# Mutating an antibody Fv against an SLH domain-containing protein

The target is an SLH domain-containing protein from Eubacteriales: MTRGMVVTVIARLAGENTDGGANWYDKGCAWAVANGVSDGTDPNGSITREQLAAMLYRYCGSPAASGGLSTYADAASVSAFASDAMQWCVNNGIINGMDGLLNPQGQATRAQVSAMFARYIRMAAAK

The starting antibody Fv is: VH: EVQLVQSGAEVKKPGASVKVSCKASGYTFKYYYMHWVRQAPGQGLEWIGYIFPILGYTTYRRKFQGRVTMTADTSTSTVYMELSSLRSEDTAVYYCAREDDTRESGNTILYWGQGTLVTVSS VL: DVQVTQSPSSLSASVGDRVTITCRSSQSLSDGNGNNYLSWYLHKPGKAPQLLIYENSKRASGVPDRFSGSGSGTDFTLTISSLQPEDFATYYCQQYGTSFLTFGQGTKVEIK

Structure prediction before any mutation:
Amino acid sequence: MTRGMVVTVIARLAGENTDGGANWYDKGCAWAVANGVSDGTDPNGSITREQLAAMLYRYCGSPAASGGLSTYADAASVSAFASDAMQWCVNNGIINGMDGLLNPQGQATRAQVSAMFARYIRMAAAK
Amino acid sequence: EVQLVQSGAEVKKPGASVKVSCKASGYTFKYYYMHWVRQAPGQGLEWIGYIFPILGYTTYRRKFQGRVTMTADTSTSTVYMELSSLRSEDTAVYYCAREDDTRESGNTILYWGQGTLVTVSS
Amino acid sequence: DVQVTQSPSSLSASVGDRVTITCRSSQSLSDGNGNNYLSWYLHKPGKAPQLLIYENSKRASGVPDRFSGSGSGTDFTLTISSLQPEDFATYYCQQYGTSFLTFGQGTKVEIK
Repeated sequence: MTRGMVVTVIARLAGENTDGGANWYDKGCAWAVANGVSDGTDPNGSITREQLAAMLYRYCGSPAASGGLSTYADAASVSAFASDAMQWCVNNGIINGMDGLLNPQGQATRAQVSAMFARYIRMAAAK
Repeated sequence: EVQLVQSGAEVKKPGASVKVSCKASGYTFKYYYMHWVRQAPGQGLEWIGYIFPILGYTTYRRKFQGRVTMTADTSTSTVYMELSSLRSEDTAVYYCAREDDTRESGNTILYWGQGTLVTVSS
Repeated sequence: DVQVTQSPSSLSASVGDRVTITCRSSQSLSDGNGNNYLSWYLHKPGKAPQLLIYENSKRASGVPDRFSGSGSGTDFTLTISSLQPEDFATYYCQQYGTSFLTFGQGTKVEIK
């Protein structure tokens, strides 16, 4: 999945009409920039796991996050921009890790993106 | 328990169209890609394409481009595949299939519908 | 399009035999992080395909230990360490390293 696809899914989750534009991603990216979810760059680039976490985290208003990453062997590899987002996703069960790894720079597969959105939706419905 | 339940067998004449349905349950339908795969008699599995229901985004294998249309109805959790300008070579069992959502697996297919036989004969 | 080619197209074997099937990809399925995006399926007539192996070497839930996957990059192998009566089927490798999915042509495993 691309970054443009992910921001467009988030925009539609927020209730925005993303139909139209010169490019299919234009309205989703513009929405994401206007709402602080993404910088709108690299819309055709593959999304990483930590970038997806950062986008969801920002969409939720960058809630307070604390701890939870130190039990993962690759916690130090999480980029600085994504540290709070990864903590928040782990604390809320949106990211569960793989064999003790977060794999933050790994390209998120279609199924991984699907599962993260599904977990987020279930979490949001529970409040 | 992910379930994919497809519409019944179809018999069509050459030049007609067929629309196969796949009703999903047991998961958050609109956030998961749905694939279509077919198997002609005596042949291997052939991937046709996929749809991402929340976006309506589709990707089709080149040989089907222009003849296949996939749509999704998120209110009924149903995906449709329509194949037009049918030929005898399109006689096959058509499967809808969903990707495995385990944390490690990625985009591989785990869940399959029961299959729909489409017979194209004069 | 990424092509995947299986070998052999068919084989005959007896219960208890060790069976190997190879799959070669026209381009690398590795992401450079140790992940290889290749799966193996078992398919019997009248049934839906069954996922056996994903990410080259990981068994799907409920798949017996006699099934194992190995290799990397462009060359992959499915091994059945001791063939059982229920293992007579057609086996497919499938690449998912791109947005398209590509199945191999299949390997039919028949009783000798």

The site is largely helical. Target M1, M5, V9, L13, F117 and I121 offer nonpolar surface, R49, R110, R119 and R122 bring positive charge, and a loop carries I95 through D99.

Binder residues are marked HC (heavy chain) or LC (light chain) and numbered sequentially along each chain. Every structure and outcome here is computed by a prediction model, and none is measured.

## HC F52M

HC F52, in CDR-H2, rests against target M1 and V9. How should F52M rank against the starting design?

Far below it, in the prediction. No reliable pose emerges, so the new contacts are unknown. Methionine is also nonpolar, which suggests that the ring's flat, rigid shape matters here.

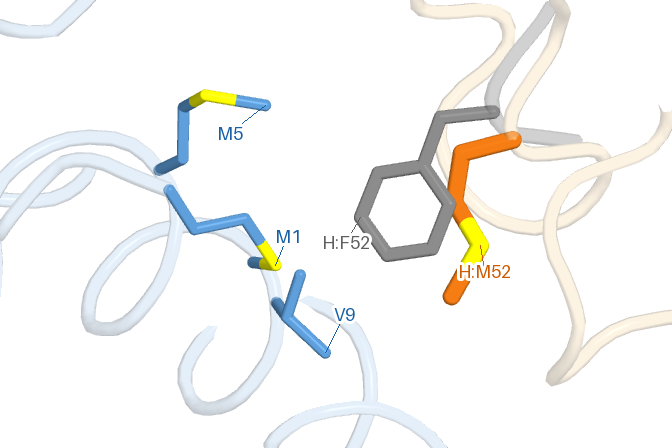
HC F52M is laid onto the earlier pose, with the old side chain gray, the new one orange, and target M1, M5 and V9 blue. These views use one predicted model apiece and draw its polar contacts as dashes; the text goes by what most predictions agree on, which may be fewer bonds.

## HC E104D+N107G

In CDR-H3, HC E104 touches target M98, while HC N107 lies against target T109 and R110 and hydrogen-bonds to the backbone of R110 and A111. Does E104D+N107G improve binding?

Yes, predicted binding improves, and this becomes the running best. HC D104 forms salt bridges with target R49 and R119, fits along I95 through M98, and hydrogen-bonds to the backbone of N96 and G97. HC G107 only grazes target A111. CDR-H1 contacts also shift: HC Y32 gains a hydrogen bond to target R122, while HC Y31 leaves target V9 and F117. The shorter acid may fit better between loop and arginines, but neither mutation is tested alone.

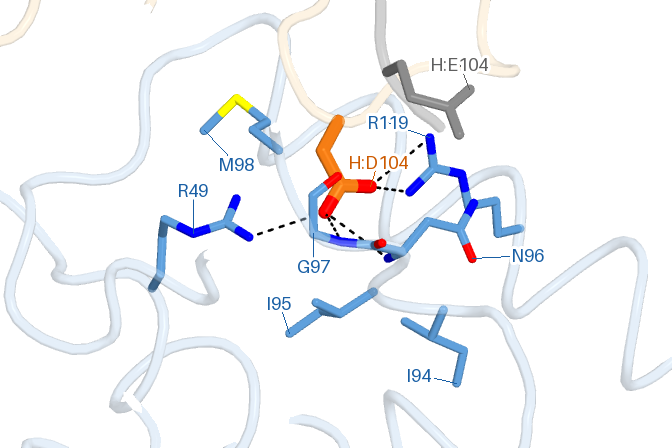
HC E104D is shown near target R49, R119 and I94 through M98, with the old binder laid onto the new pose.

## LC S99W

LC S99, in CDR-L3, touches target R110 and shares a backbone hydrogen bond with it. Does binding survive S99W intact?

No, it is predicted to weaken greatly. The Fv cannot be placed with confidence, perhaps because tryptophan's large ring has no room beside the arginine.

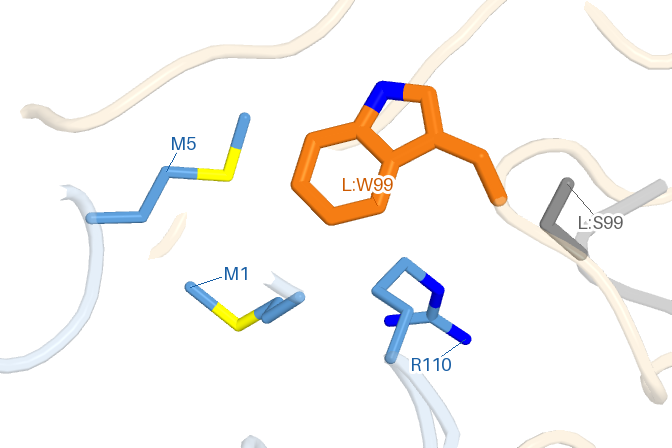
LC S99W is shown with target M1, M5 and R110.

## HC Y50R

HC Y50, in CDR-H2, leans on target R110. Does Y50R affect how the Fv binds?

It seems to: modelled binding weakens sharply, with no dependable pose. A likely reason is that a positive charge replaces an aromatic ring next to a positive target side chain.

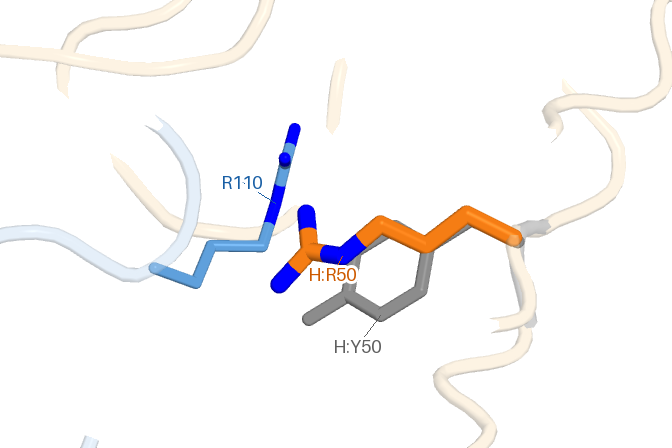
HC Y50R is laid onto the earlier pose beside target R110.

## HC Y33L

HC Y33, in CDR-H1, contacts target R110 and S114. Is Y33L tolerated without loss of affinity?

No, much predicted affinity is lost, and the pose is uncertain. Branched leucine probably cannot replace the flat face that tyrosine can offer an arginine.

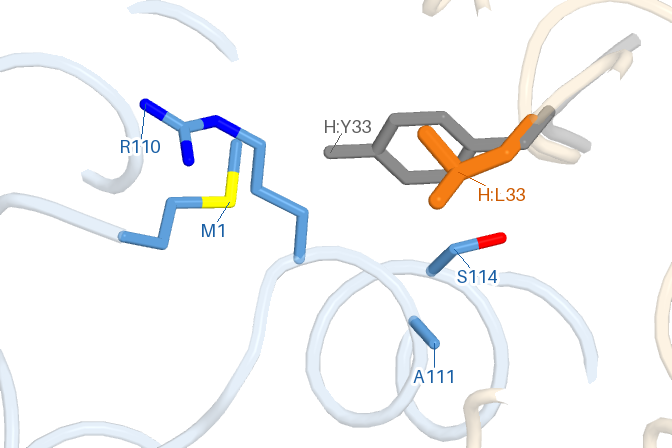
HC Y33L is shown with target M1, R110, A111 and S114.

## HC Y33A

Alanine cuts the same tyrosine, next to target R110 and S114, down to a methyl group. Would you expect HC Y33A to destabilise the complex?

Yes, the complex is predicted to be much less stable, with no trustworthy pose. Since a small residue also fares badly, losing the tyrosine is a likelier cause than crowding.

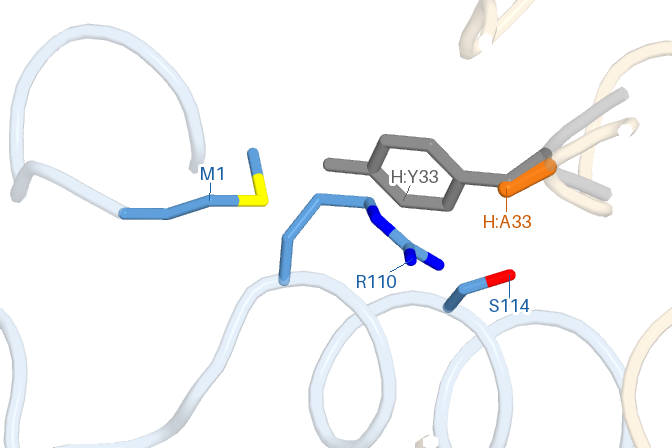
HC Y33A is shown with target M1, R110 and S114.

## HC G106I+G107S

HC G106 and G107, in CDR-H3, both just brush target A111. How should G106I+G107S rank against the running best?

Far below it, by prediction, and without a settled pose. Glycine allows tight turns and close approach, so added side chains may distort the loop or crowd the target helix. Either mutation could be responsible.

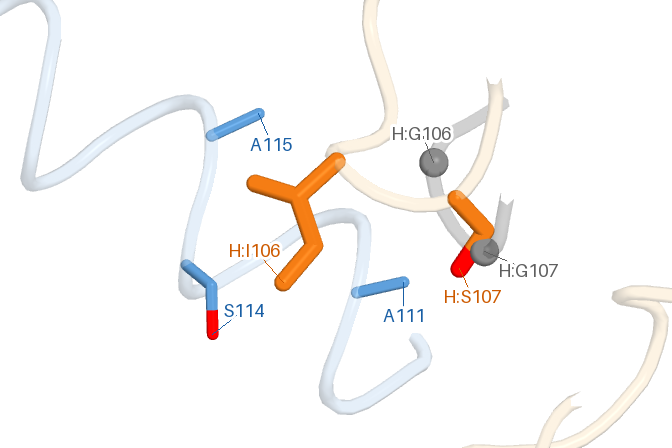
HC G106I+G107S is shown with target A111, S114 and A115.

## HC L55D

HC L55, in CDR-H2, nestles against target M5, T8 and V9. Does L55D improve binding?

No, it makes predicted binding far worse, and no convincing pose remains. Burying a charge on this mostly nonpolar patch would probably strip away its water with little in return.

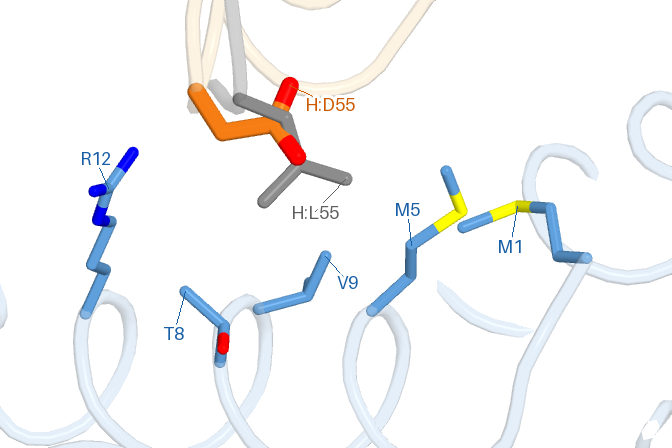
HC L55D is laid onto the earlier pose near target M1, M5, T8, V9 and R12.

## HC Y57E

HC Y57, also in CDR-H2, touches target M5. Does binding survive Y57E intact?

Yes, and predicted binding improves greatly, so the mutation joins the running best. HC E57 still touches target M5, and the contacts do not explain the gain. An acid may simply suit this arginine-rich site.

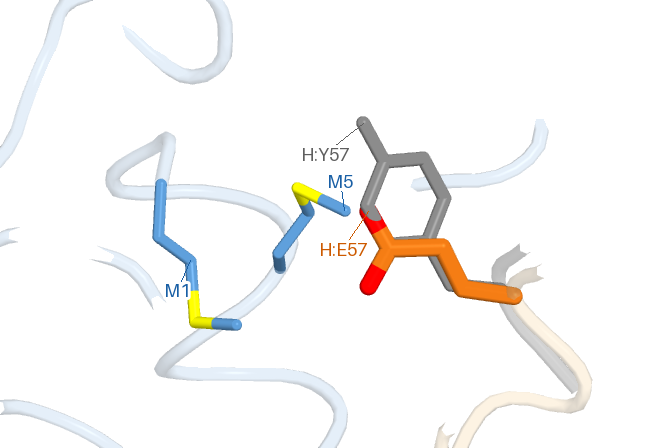
HC Y57E is shown with target M1 and M5.

## LC G97Q

LC G97, in CDR-L3, makes no lasting contact with the target. Does G97Q affect how the Fv binds?

It doesn't appear to: computed binding is about the same, and the mutation is not kept. Glutamine finds no steady partner either, which probably explains the indifference.

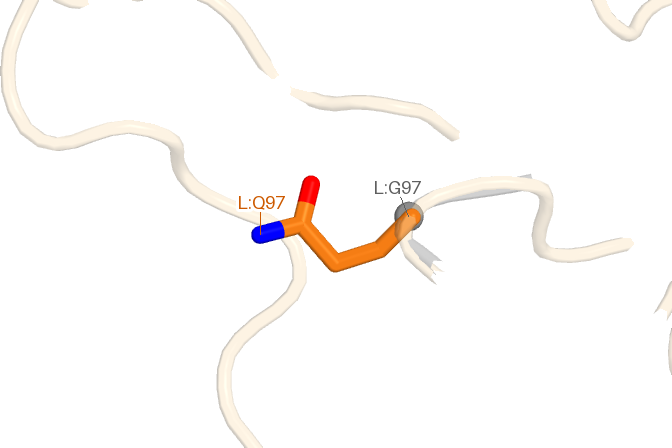
LC G97Q is shown with no target residue near enough to draw.

## HC Y31V

HC Y31, in CDR-H1, touches target I121 and has a backbone hydrogen bond with S114. Is Y31V tolerated without loss of affinity?

Yes, predicted affinity even rises greatly, making this the running best. HC V31 keeps those contacts and adds target L13, F117 and A118. HC I54 also reaches target L13, and HC T102 gains a backbone hydrogen bond with target R119. Compact valine seems to settle into this nonpolar patch better than bulky tyrosine.

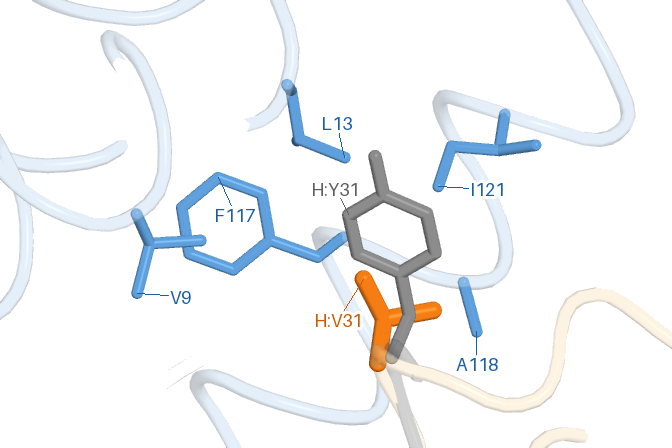
HC Y31V is shown with target V9, L13, F117, A118 and I121.

## HC Y33P+E99N

HC Y33 lies against target R110 and S114, and HC E99, in CDR-H3, forms a salt bridge with that arginine. Would you expect Y33P+E99N to destabilise the complex?

Yes, the modelled complex is strongly destabilised. HC P33 only skims target R110 and S114, and HC N99 loses the salt bridge, barely reaching target A111. Target R110 gains a hydrogen bond from HC Y50 and a salt bridge from HC E57, but some contacts with target F117, R119 and I121 disappear. Removing both ring and charge probably costs more than the new partners repay, though the two effects cannot be separated.

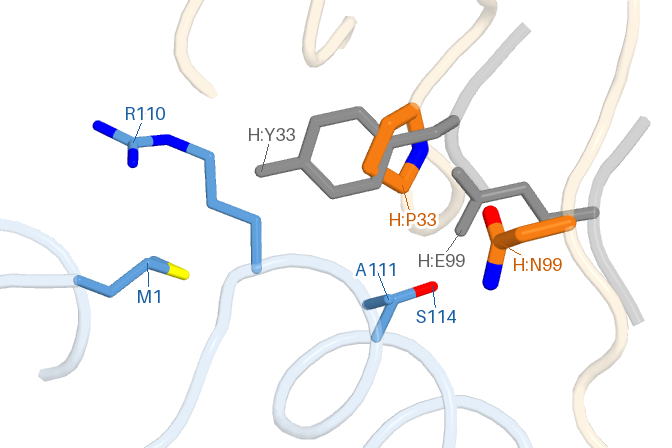
HC Y33P+E99N is shown with target M1, R110, A111 and S114.

## HC G106V + LC K58R

HC G106 grazes target A111, and LC K58, in CDR-L2, forms a salt bridge with target D99. How should HC G106V + LC K58R rank against the running best?

Far below it in predicted binding. Both new residues keep those contacts, but HC T102 loses its backbone hydrogen bond with target R119, and LC N33 leaves target L101. Both designs with a branched residue at HC 106 fare badly, hinting that the loop needs glycine, although neither isolates that change.

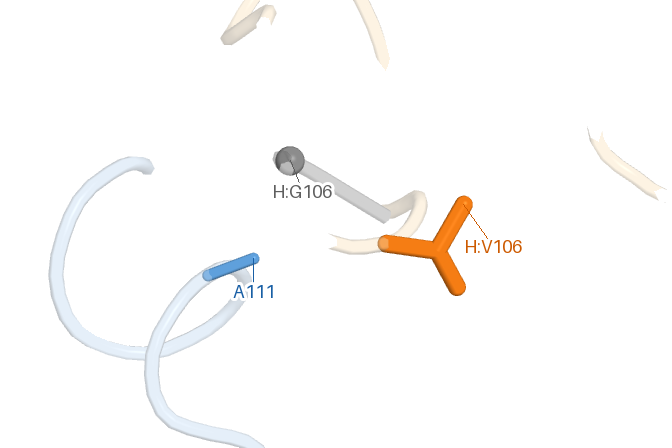
HC G106V is shown with target A111.

## HC D101Q

HC D101, in CDR-H3, has a salt bridge with target R122 and a backbone hydrogen bond with R119. Does D101Q improve binding?

No, it makes computed binding much worse. Glutamine keeps the backbone bond but loses the salt bridge, so the charge is probably what counts.

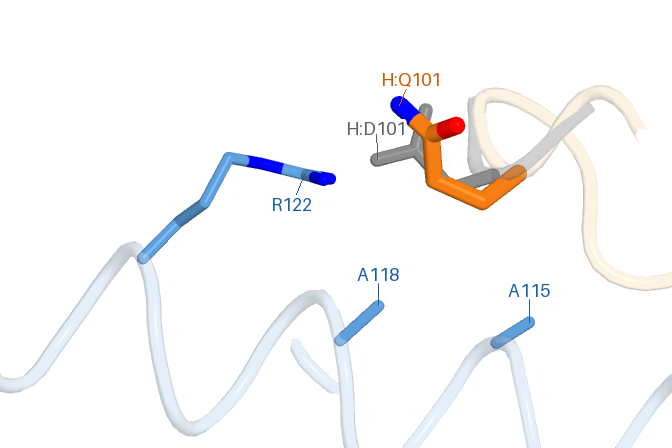
HC D101Q is shown with target A115, A118 and R122.

## HC I54M + LC N35L

HC I54, in CDR-H2, contacts target V9, R12 and L13, with a backbone hydrogen bond to R12. LC N35, in CDR-L1, touches target M98. Does binding survive HC I54M + LC N35L intact?

Yes, predicted binding is about unchanged, and the running best stays as it is. Both new residues retain those contacts, suggesting some latitude at these positions. HC Y33 adds a contact with target M1, and LC N33 a hydrogen bond to target N103, without evident benefit.

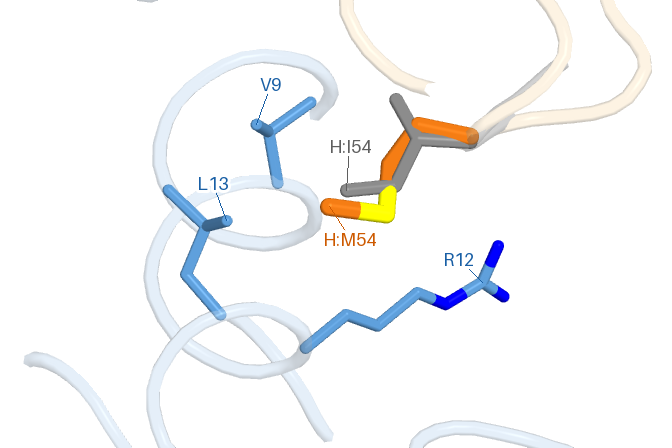
HC I54M is shown with target V9, R12 and L13.

## What do the predictions favor against this target?

The best design overall carries HC Y31V+Y57E+E104D+N107G. It ranks far above the start, with a confidently predicted interface.

Its sequence is: VH: EVQLVQSGAEVKKPGASVKVSCKASGYTFKVYYMHWVRQAPGQGLEWIGYIFPILGETTYRRKFQGRVTMTADTSTSTVYMELSSLRSEDTAVYYCAREDDTRDSGGTILYWGQGTLVTVSS VL: DVQVTQSPSSLSASVGDRVTITCRSSQSLSDGNGNNYLSWYLHKPGKAPQLLIYENSKRASGVPDRFSGSGSGTDFTLTISSLQPEDFATYYCQQYGTSFLTFGQGTKVEIK

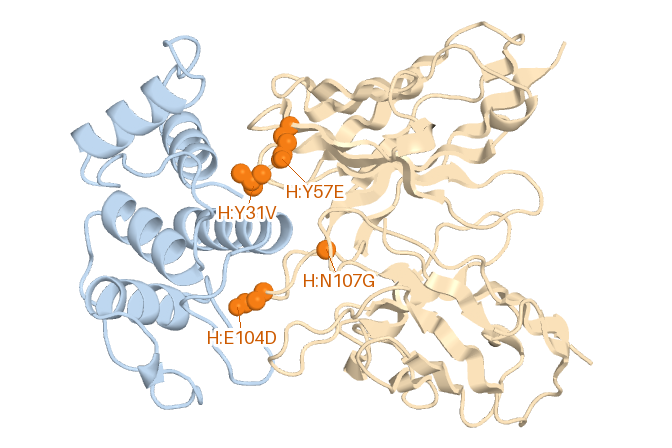
The final complex shows the target in pale blue, the binder in pale orange, and side chains that differ from the start as orange spheres.

On the target's nonpolar surface, the predictions favor well-fitted hydrophobic side chains: valine at HC 31, phenylalanine at HC 52, leucine at HC 55, and isoleucine or perhaps methionine at HC 54.

Its arginines favor acids: HC E99 for target R110, HC D101 for target R122, and HC D104 for target R49 and R119. Glutamate is also preferred at HC 57, for less clear reasons. Target R110 is best surrounded by the rings of HC Y33 and Y50 and the small LC S99.

The predictions argue against removing the rings at HC 33, 50 or 52, placing positive charge or extra bulk beside target R110, putting an acid at HC 55, or neutralising HC D101. They also favor glycine at HC 106 and 107, though that evidence comes only from paired mutations.